An arginine, set between two aspartates and just ahead of a run of leucines, marks a helix on the target, the (R)-specific enoyl-CoA hydratase from Bacillota. The binder is a helical miniprotein of 65 residues. All structures here are modelled, and every effect on binding is a computed judgement of the interface, not a measurement.

Target sequence: MIGKRRPLGKSLYDIKIGDTCSRTTRMNDRDLLLYLGLTDDANPLYLQHDYASLTPYKQPIVPSVMLYGMVSSLVSMELPGPGSHIIHHEMVFPRAVYHNSEVDISLEVIAIDESNQCLAMNVLAKDEEGEVVLNGKLYVTPAHKPNTLTAQSLENFF

Starting binder: GPFTRRQWRRLERAIREIARLGEGLIAAALDKLVVDFLDSPSNLDFVLTMAENAYEEIARRARRQ

Structure prediction before any mutation:
Amino acid sequence: MIGKRRPLGKSLYDIKIGDTCSRTTRMNDRDLLLYLGLTDDANPLYLQHDYASLTPYKQPIVPSVMLYGMVSSLVSMELPGPGSHIIHHEMVFPRAVYHNSEVDISLEVIAIDESNQCLAMNVLAKDEEGEVVLNGKLYVTPAHKPNTLTAQSLENFF
Amino acid sequence: GPFTRRQWRRLERAIREIARLGEGLIAAALDKLVVDFLDSPSNLDFVLTMAENAYEEIARRARRQ
């Protein structure tokens, strides 16, 4: 009935310690306004120049959760890719990210746990000056890779 | 002053055009910000910049379709 194909990401057995991926992304104003519209988070630190100018940041900053959202997108679309799920994360945000700046985000697989069918990754993000804006660890369950017969019958559910 | 009134008209135009391009969530978000900036030219200038940058990105994406 449904003929749609949905490519899955890597299964645990296709992933190796040391696998990496990266993405450069711009924290543009369209996305910031989508975040406001989605969450109703109108924090003046993110959206009001007069307030932000009174803080040590001196101008509005990007919400840290948006930066994490870009990390999550990289996990679910690239490494390990579609069908994966972040089950635990530990993040610190050492420096603020400003509107319309570029951020380099990188992931590296550091452990594979066959017993629990999950993997661990380091995550690091840097601004245009090379300063760390996000540092942490992710624990991820990759896509389930059913056997060949089951895979053909189940592809329409993704 | 004249700059504030001019900036206000540009903001209203940007919001209208964003909504016309089908980005109602973004237009609604900008409407929410208007209340916070009614009495500050600096805040209005900031929101106008956000609105015009967002419009530019939305229009760019629409041309690629």

Each trial makes one or more swaps in the parent sequence, meaning the best-ranked binder so far. The starting binder has no reliable placement on the target.

Trial 1. What does Phe46→Tyr, in the binder's third helix, do?

Prediction: It ranks worse. The swap adds a hydroxyl to the ring, but neither version docks convincingly, so contacts cannot explain the drop.

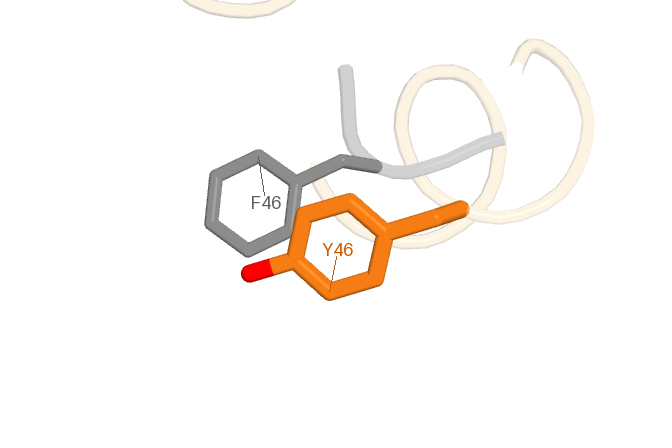
Phe46→Tyr, with the old binder laid onto the new pose, the old side chain gray and the new one orange; target residues, blue in other close-ups, are too distant to draw. Here and below, any dashes link polar atoms that lie close in one sampled model; the text follows the consensus of the predictions, so the two can differ.

Trial 2. How does Ile26→Gln in the second helix fare together with Ala54→Glu in the third?

Prediction: Computed binding goes down. Both swaps replace nonpolar side chains with polar ones, but the placement remains uncertain and neither can be blamed alone.

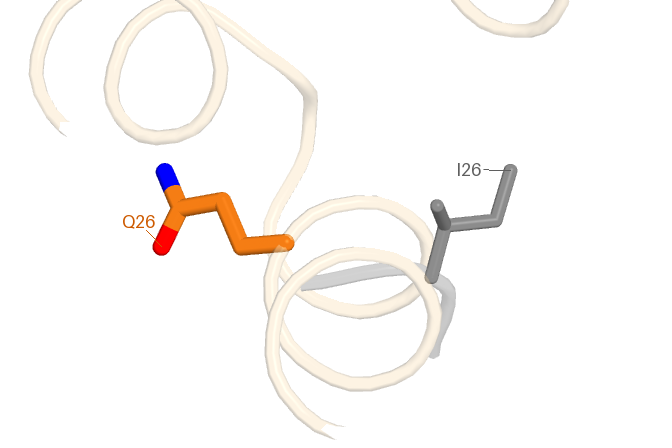
Ile26→Gln, with the old binder laid onto the new pose and no target residue near enough to draw.

Trial 3. What about Ile26→Met?

Prediction: This ranks worse. Methionine keeps the position hydrophobic while adding length and flexibility, and there is still no dependable interface to interpret.

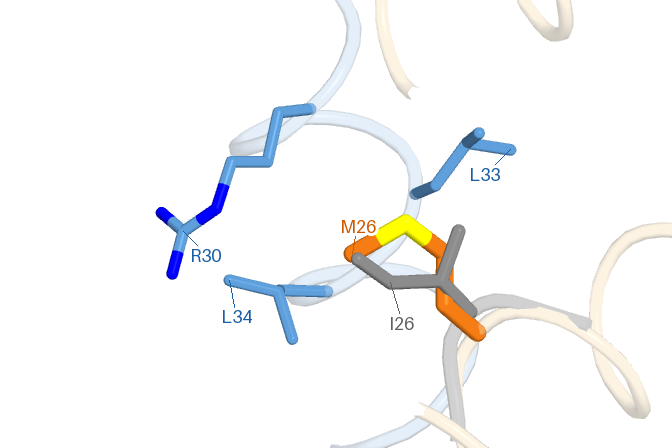
Ile26→Met beside target Arg30, Leu33 and Leu34.

Trial 4. What about Ile26→Val?

Prediction: It ranks far better and becomes the parent sequence. The binder now takes a definite position, with Val26 against target Leu33 and Leu34. Valine is branched and hydrophobic like isoleucine but one carbon smaller, which suggests that these leucines leave room only for a compact side chain.

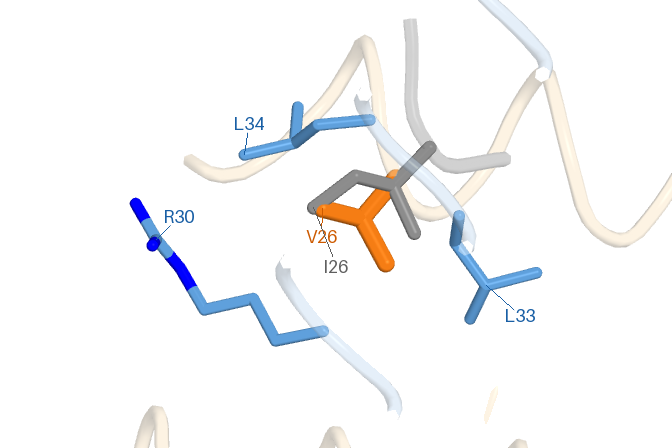
Ile26→Val beside target Arg30, Leu33 and Leu34.

Trial 5. How does the design respond to Phe46→His?

Prediction: Predicted affinity is far lower. In the parent sequence, Phe46 nestles among target Leu47, His49, Pro60 and His99. With histidine, the binder has no reliable placement. The smaller, more polar ring probably fills this pocket poorly.

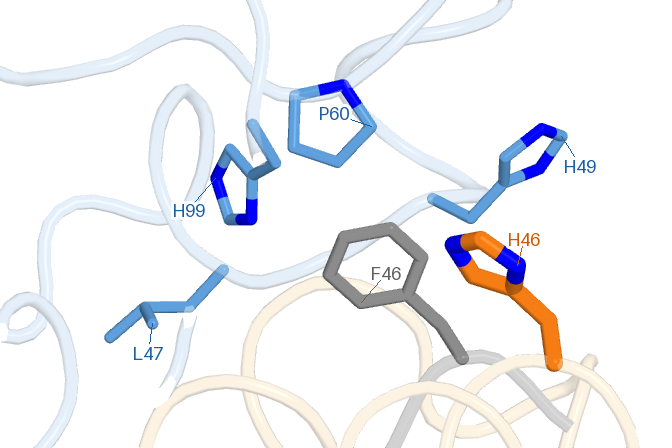
Phe46→His, laid onto the parent's pose, with target Leu47, His49, Pro60 and His99.

Trial 6. What follows from Met50→Lys, one turn along the third helix?

Prediction: The swap is predicted to be very harmful. Met50 lies against target Asp29, Leu33, Leu47 and His99, whereas the lysine variant cannot be placed with confidence. Although lysine could in principle pair with Asp29, burying a charge beside the leucines likely costs too much.

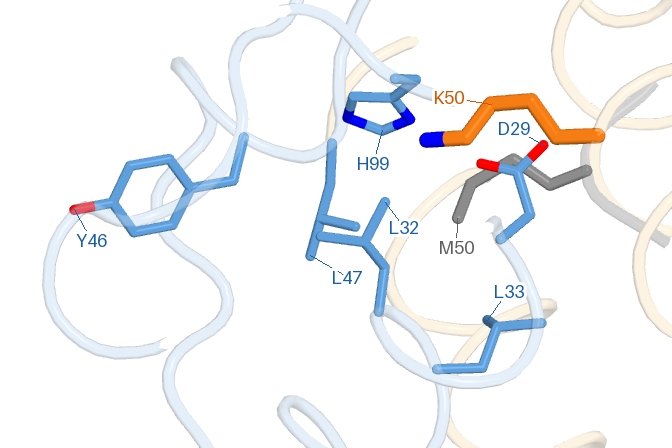
Met50→Lys, laid onto the parent's pose, with target residues including Asp29, Leu33, Leu47 and His99.

Trial 7. What is the effect of Asn43→Met, near the start of the third helix?

Prediction: It ranks worse. Asn43 touches target Gln48 and Asp50 and hydrogen-bonds to the backbone of His49 and Asp50. Methionine's side chain cannot make those bonds and rests instead on target Pro44, Leu47 and Gln48.

Contacts shift elsewhere too. Binder Lys32 and Ser42 gain hydrogen bonds, but Val26 and Ala29 leave target Leu33, and Ser40 loses its bond to target Asp50. Asparagine seems to hold the binder in register.

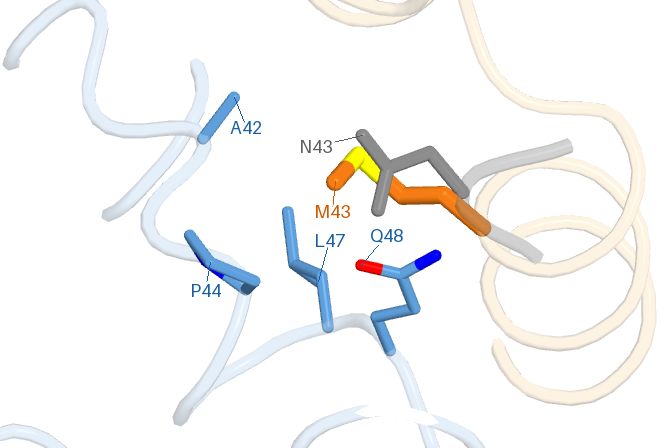
Asn43→Met, with the old binder laid onto the new pose, near target Ala42, Pro44, Leu47 and Gln48.

Trial 8. How does Phe37→Ser, in the second helix, compare?

Prediction: Computed binding goes up sharply, and the swap joins the parent sequence. Phe37 leans on target Gln48, while Ser37 makes no lasting contact in this model. Contacts alone do not explain the gain, though a bulky ring may crowd this polar part of the target.

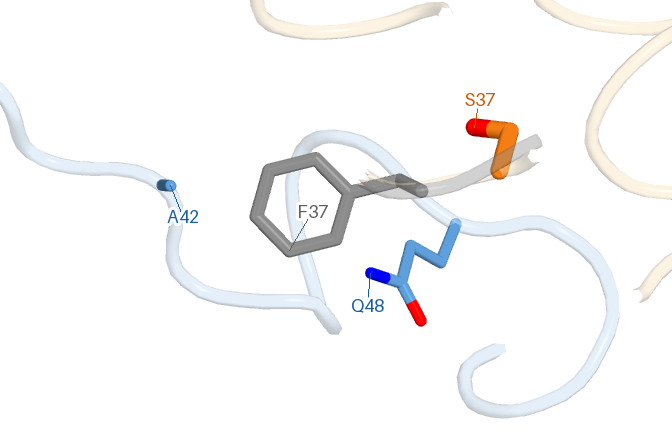
Phe37→Ser with target Ala42 and Gln48.

Trial 9. What does Phe46→Tyr do in this parent sequence?

Prediction: It is predicted to be harmless, ranking about the same, and is not kept. Tyrosine retains the contacts with target His49, Pro60 and His99, loses Leu47 and adds a hydrogen bond to His99. Binder Ser37 and Asn43 gain bonds to target Gln48, and target Asp50 trades a bond with Ser42 for one with Asn43. Extra hydrogen bonds need not improve a design, perhaps because they replace bonds to water.

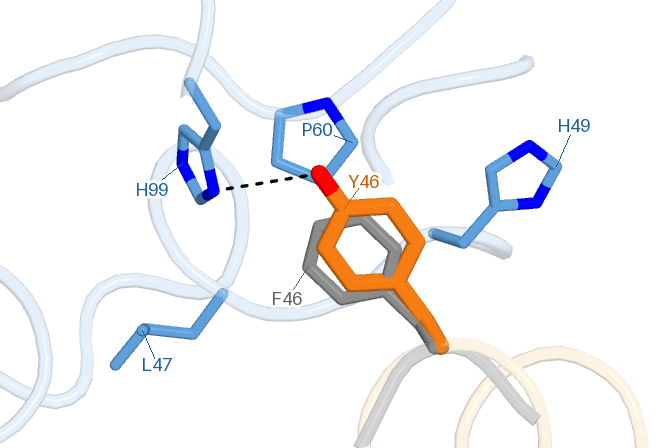
Phe46→Tyr among target Leu47, His49, Pro60 and His99.

Trial 10. What happens when Leu38→Arg accompanies Phe46→Tyr?

Prediction: Computed binding is essentially unchanged, and the parent sequence stays. Tyr46 again bonds to target His99. Position 38, on the binder's second helix, has no persistent target contact as either leucine or arginine, which may be why the charge is tolerated.

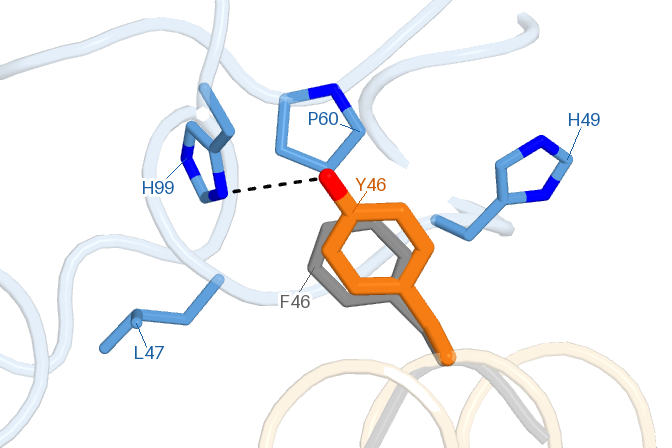
Phe46→Tyr in the double swap, with target Leu47, His49, Pro60 and His99.

Trial 11. Where does Met50→Val rank?

Prediction: It ranks worse. Valine still touches target Asp29 and Leu33 but no longer reaches Leu47 or His99, and binder Ala29 loses contact with target Leu36. Taken with the lysine result, this suggests that the position needs both length and nonpolar character.

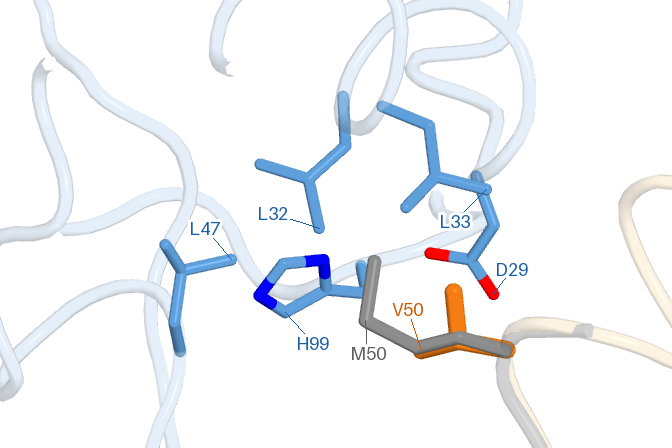
Met50→Val with target Asp29, Leu32, Leu33, Leu47 and His99.

Trial 12. What comes of pairing Phe46→Tyr with Arg64→Ala?

Prediction: Predicted affinity is about the same, and neither swap is kept. Tyr46 sits as before. Position 64, near the binder's end, makes no steady contact with either side chain and appears to matter little.

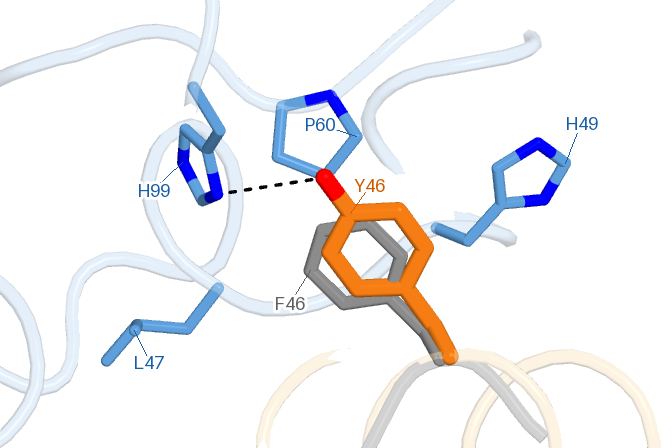
Phe46→Tyr from this pair, beside target Leu47, His49, Pro60 and His99.

Trial 13. How do Glu23→Trp and Asn43→Gln fare together?

Prediction: The pair ranks far worse. In the parent sequence, loop residue Glu23 forms a salt bridge with target Arg30, and Asn43 bonds to the target backbone. The variant has no trustworthy pose. Tryptophan removes the charge and glutamine moves the amide one carbon outward, so either or both could be responsible.

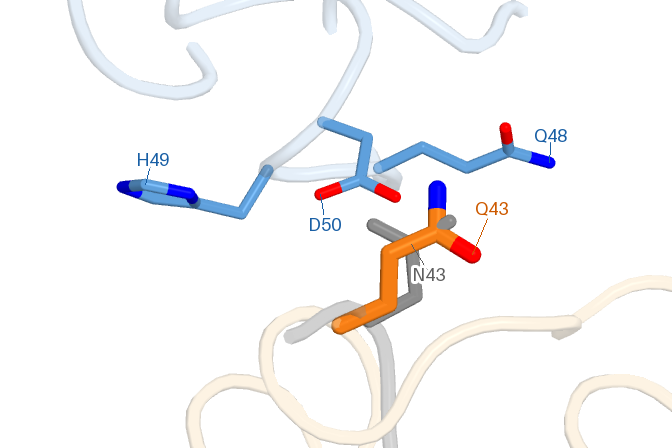
Asn43→Gln, laid onto the parent's pose, with target Gln48, His49 and Asp50.

Trial 14. What comes of pairing Phe46→Tyr with Ile58→Ser?

Prediction: The pair is predicted to be helpful, and both swaps enter the parent sequence. Ile58, on the third helix, presses against target Arg30, whereas serine only grazes it, and binder Glu23 now packs against that arginine. Tyr46 bonds to target His99, and binder Ser37 and Asn43 to target Gln48.

Since tyrosine alone makes no clear difference on the same parent, the gain points to Ser58, at least alongside Tyr46. The smaller residue may let Arg30 settle against Glu23.

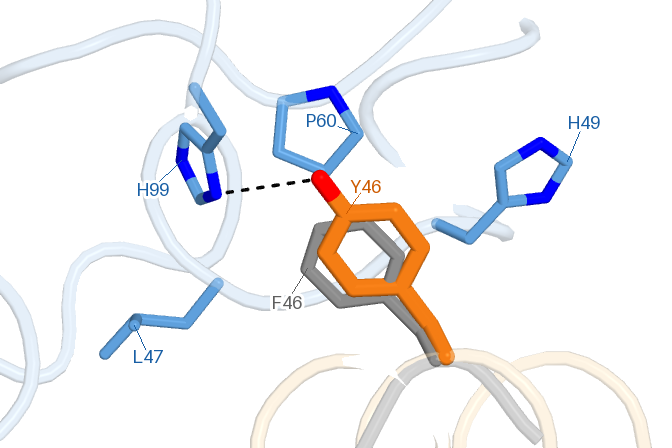
Phe46→Tyr from this pair, surrounded by target Leu47, His49, Pro60 and His99.

Trial 15. What do Ala54→Tyr and Glu57→Thr do in the third helix?

Prediction: Computed binding goes down steeply. Ala54 sits against target Arg30, and Glu57 against Asn28 and Arg30. After the swaps, the binder's placement is uncertain. Tyrosine may be too large, and threonine gives up reach and negative charge near the arginine, but the effects cannot be separated.

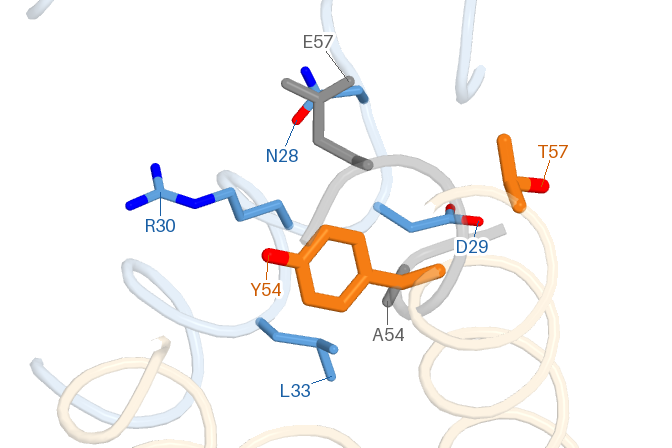
Ala54→Tyr and Glu57→Thr with target Asn28, Asp29, Arg30 and Leu33.

Trial 16. How does the design respond to Glu23→Tyr?

Prediction: Predicted affinity is much lower. Tyrosine still lies against target Arg30 but cannot form the salt bridge, so charge seems to be what counts. Binder Val26 and Leu33 gain packing contacts, while Ser40 and Ser42 lose hydrogen bonds to target Asp50 and His49, respectively. Binder Asp39 also comes close to the like-charged target Asp50.

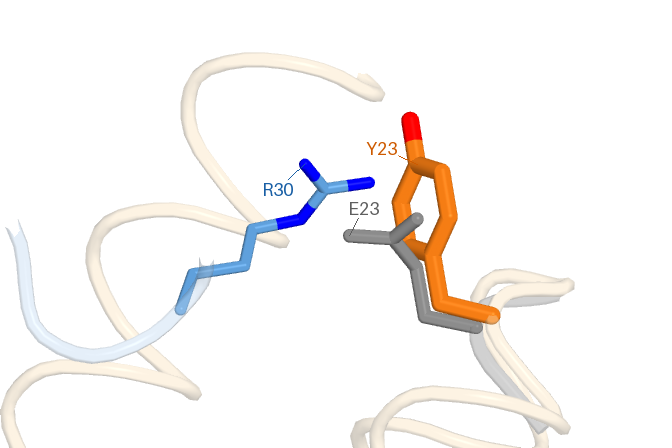
Glu23→Tyr beside target Arg30.

The best design overall comes from trial 14 and carries Ile26→Val, Phe37→Ser, Phe46→Tyr and Ile58→Ser. It ranks far better than the start and has a confidently predicted interface.

Final binder: GPFTRRQWRRLERAIREIARLGEGLVAAALDKLVVDSLDSPSNLDYVLTMAENAYEESARRARRQ

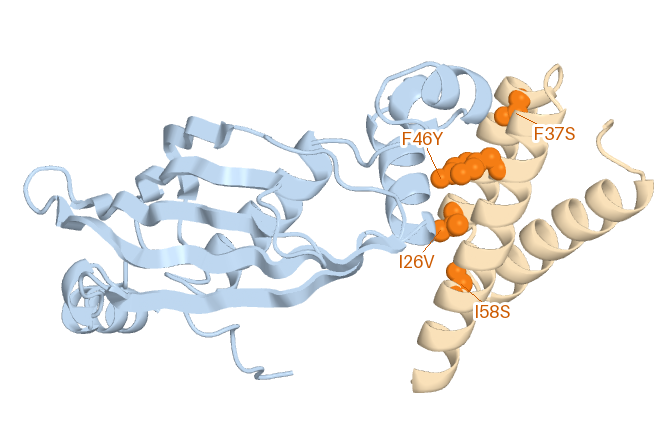
The final complex, with the target pale blue, the binder pale orange and the side chains that differ from the start as orange spheres.

The predictions favor a closely fitted hydrophobic center. On the binder, that means a compact valine at 26 against target Leu33 and Leu34, a long nonpolar methionine at 50, and phenylalanine or tyrosine at 46 against target His49, Pro60 and His99.

At one edge, target Arg30 is best served by glutamate at binder position 23, with Ala54 and Glu57 alongside and a small serine at 58. At the other, target Gln48, His49 and Asp50 suit short polar partners: binder Asn43 and the serines at 37, 40 and 42.

Binder positions 38 and 64 tolerate the swaps tried. The predictions argue against side chains larger than valine at 26, a bulky ring at 37, methionine at 43, histidine at 46, a short or charged residue at 50, and loss of the negative charge at 23.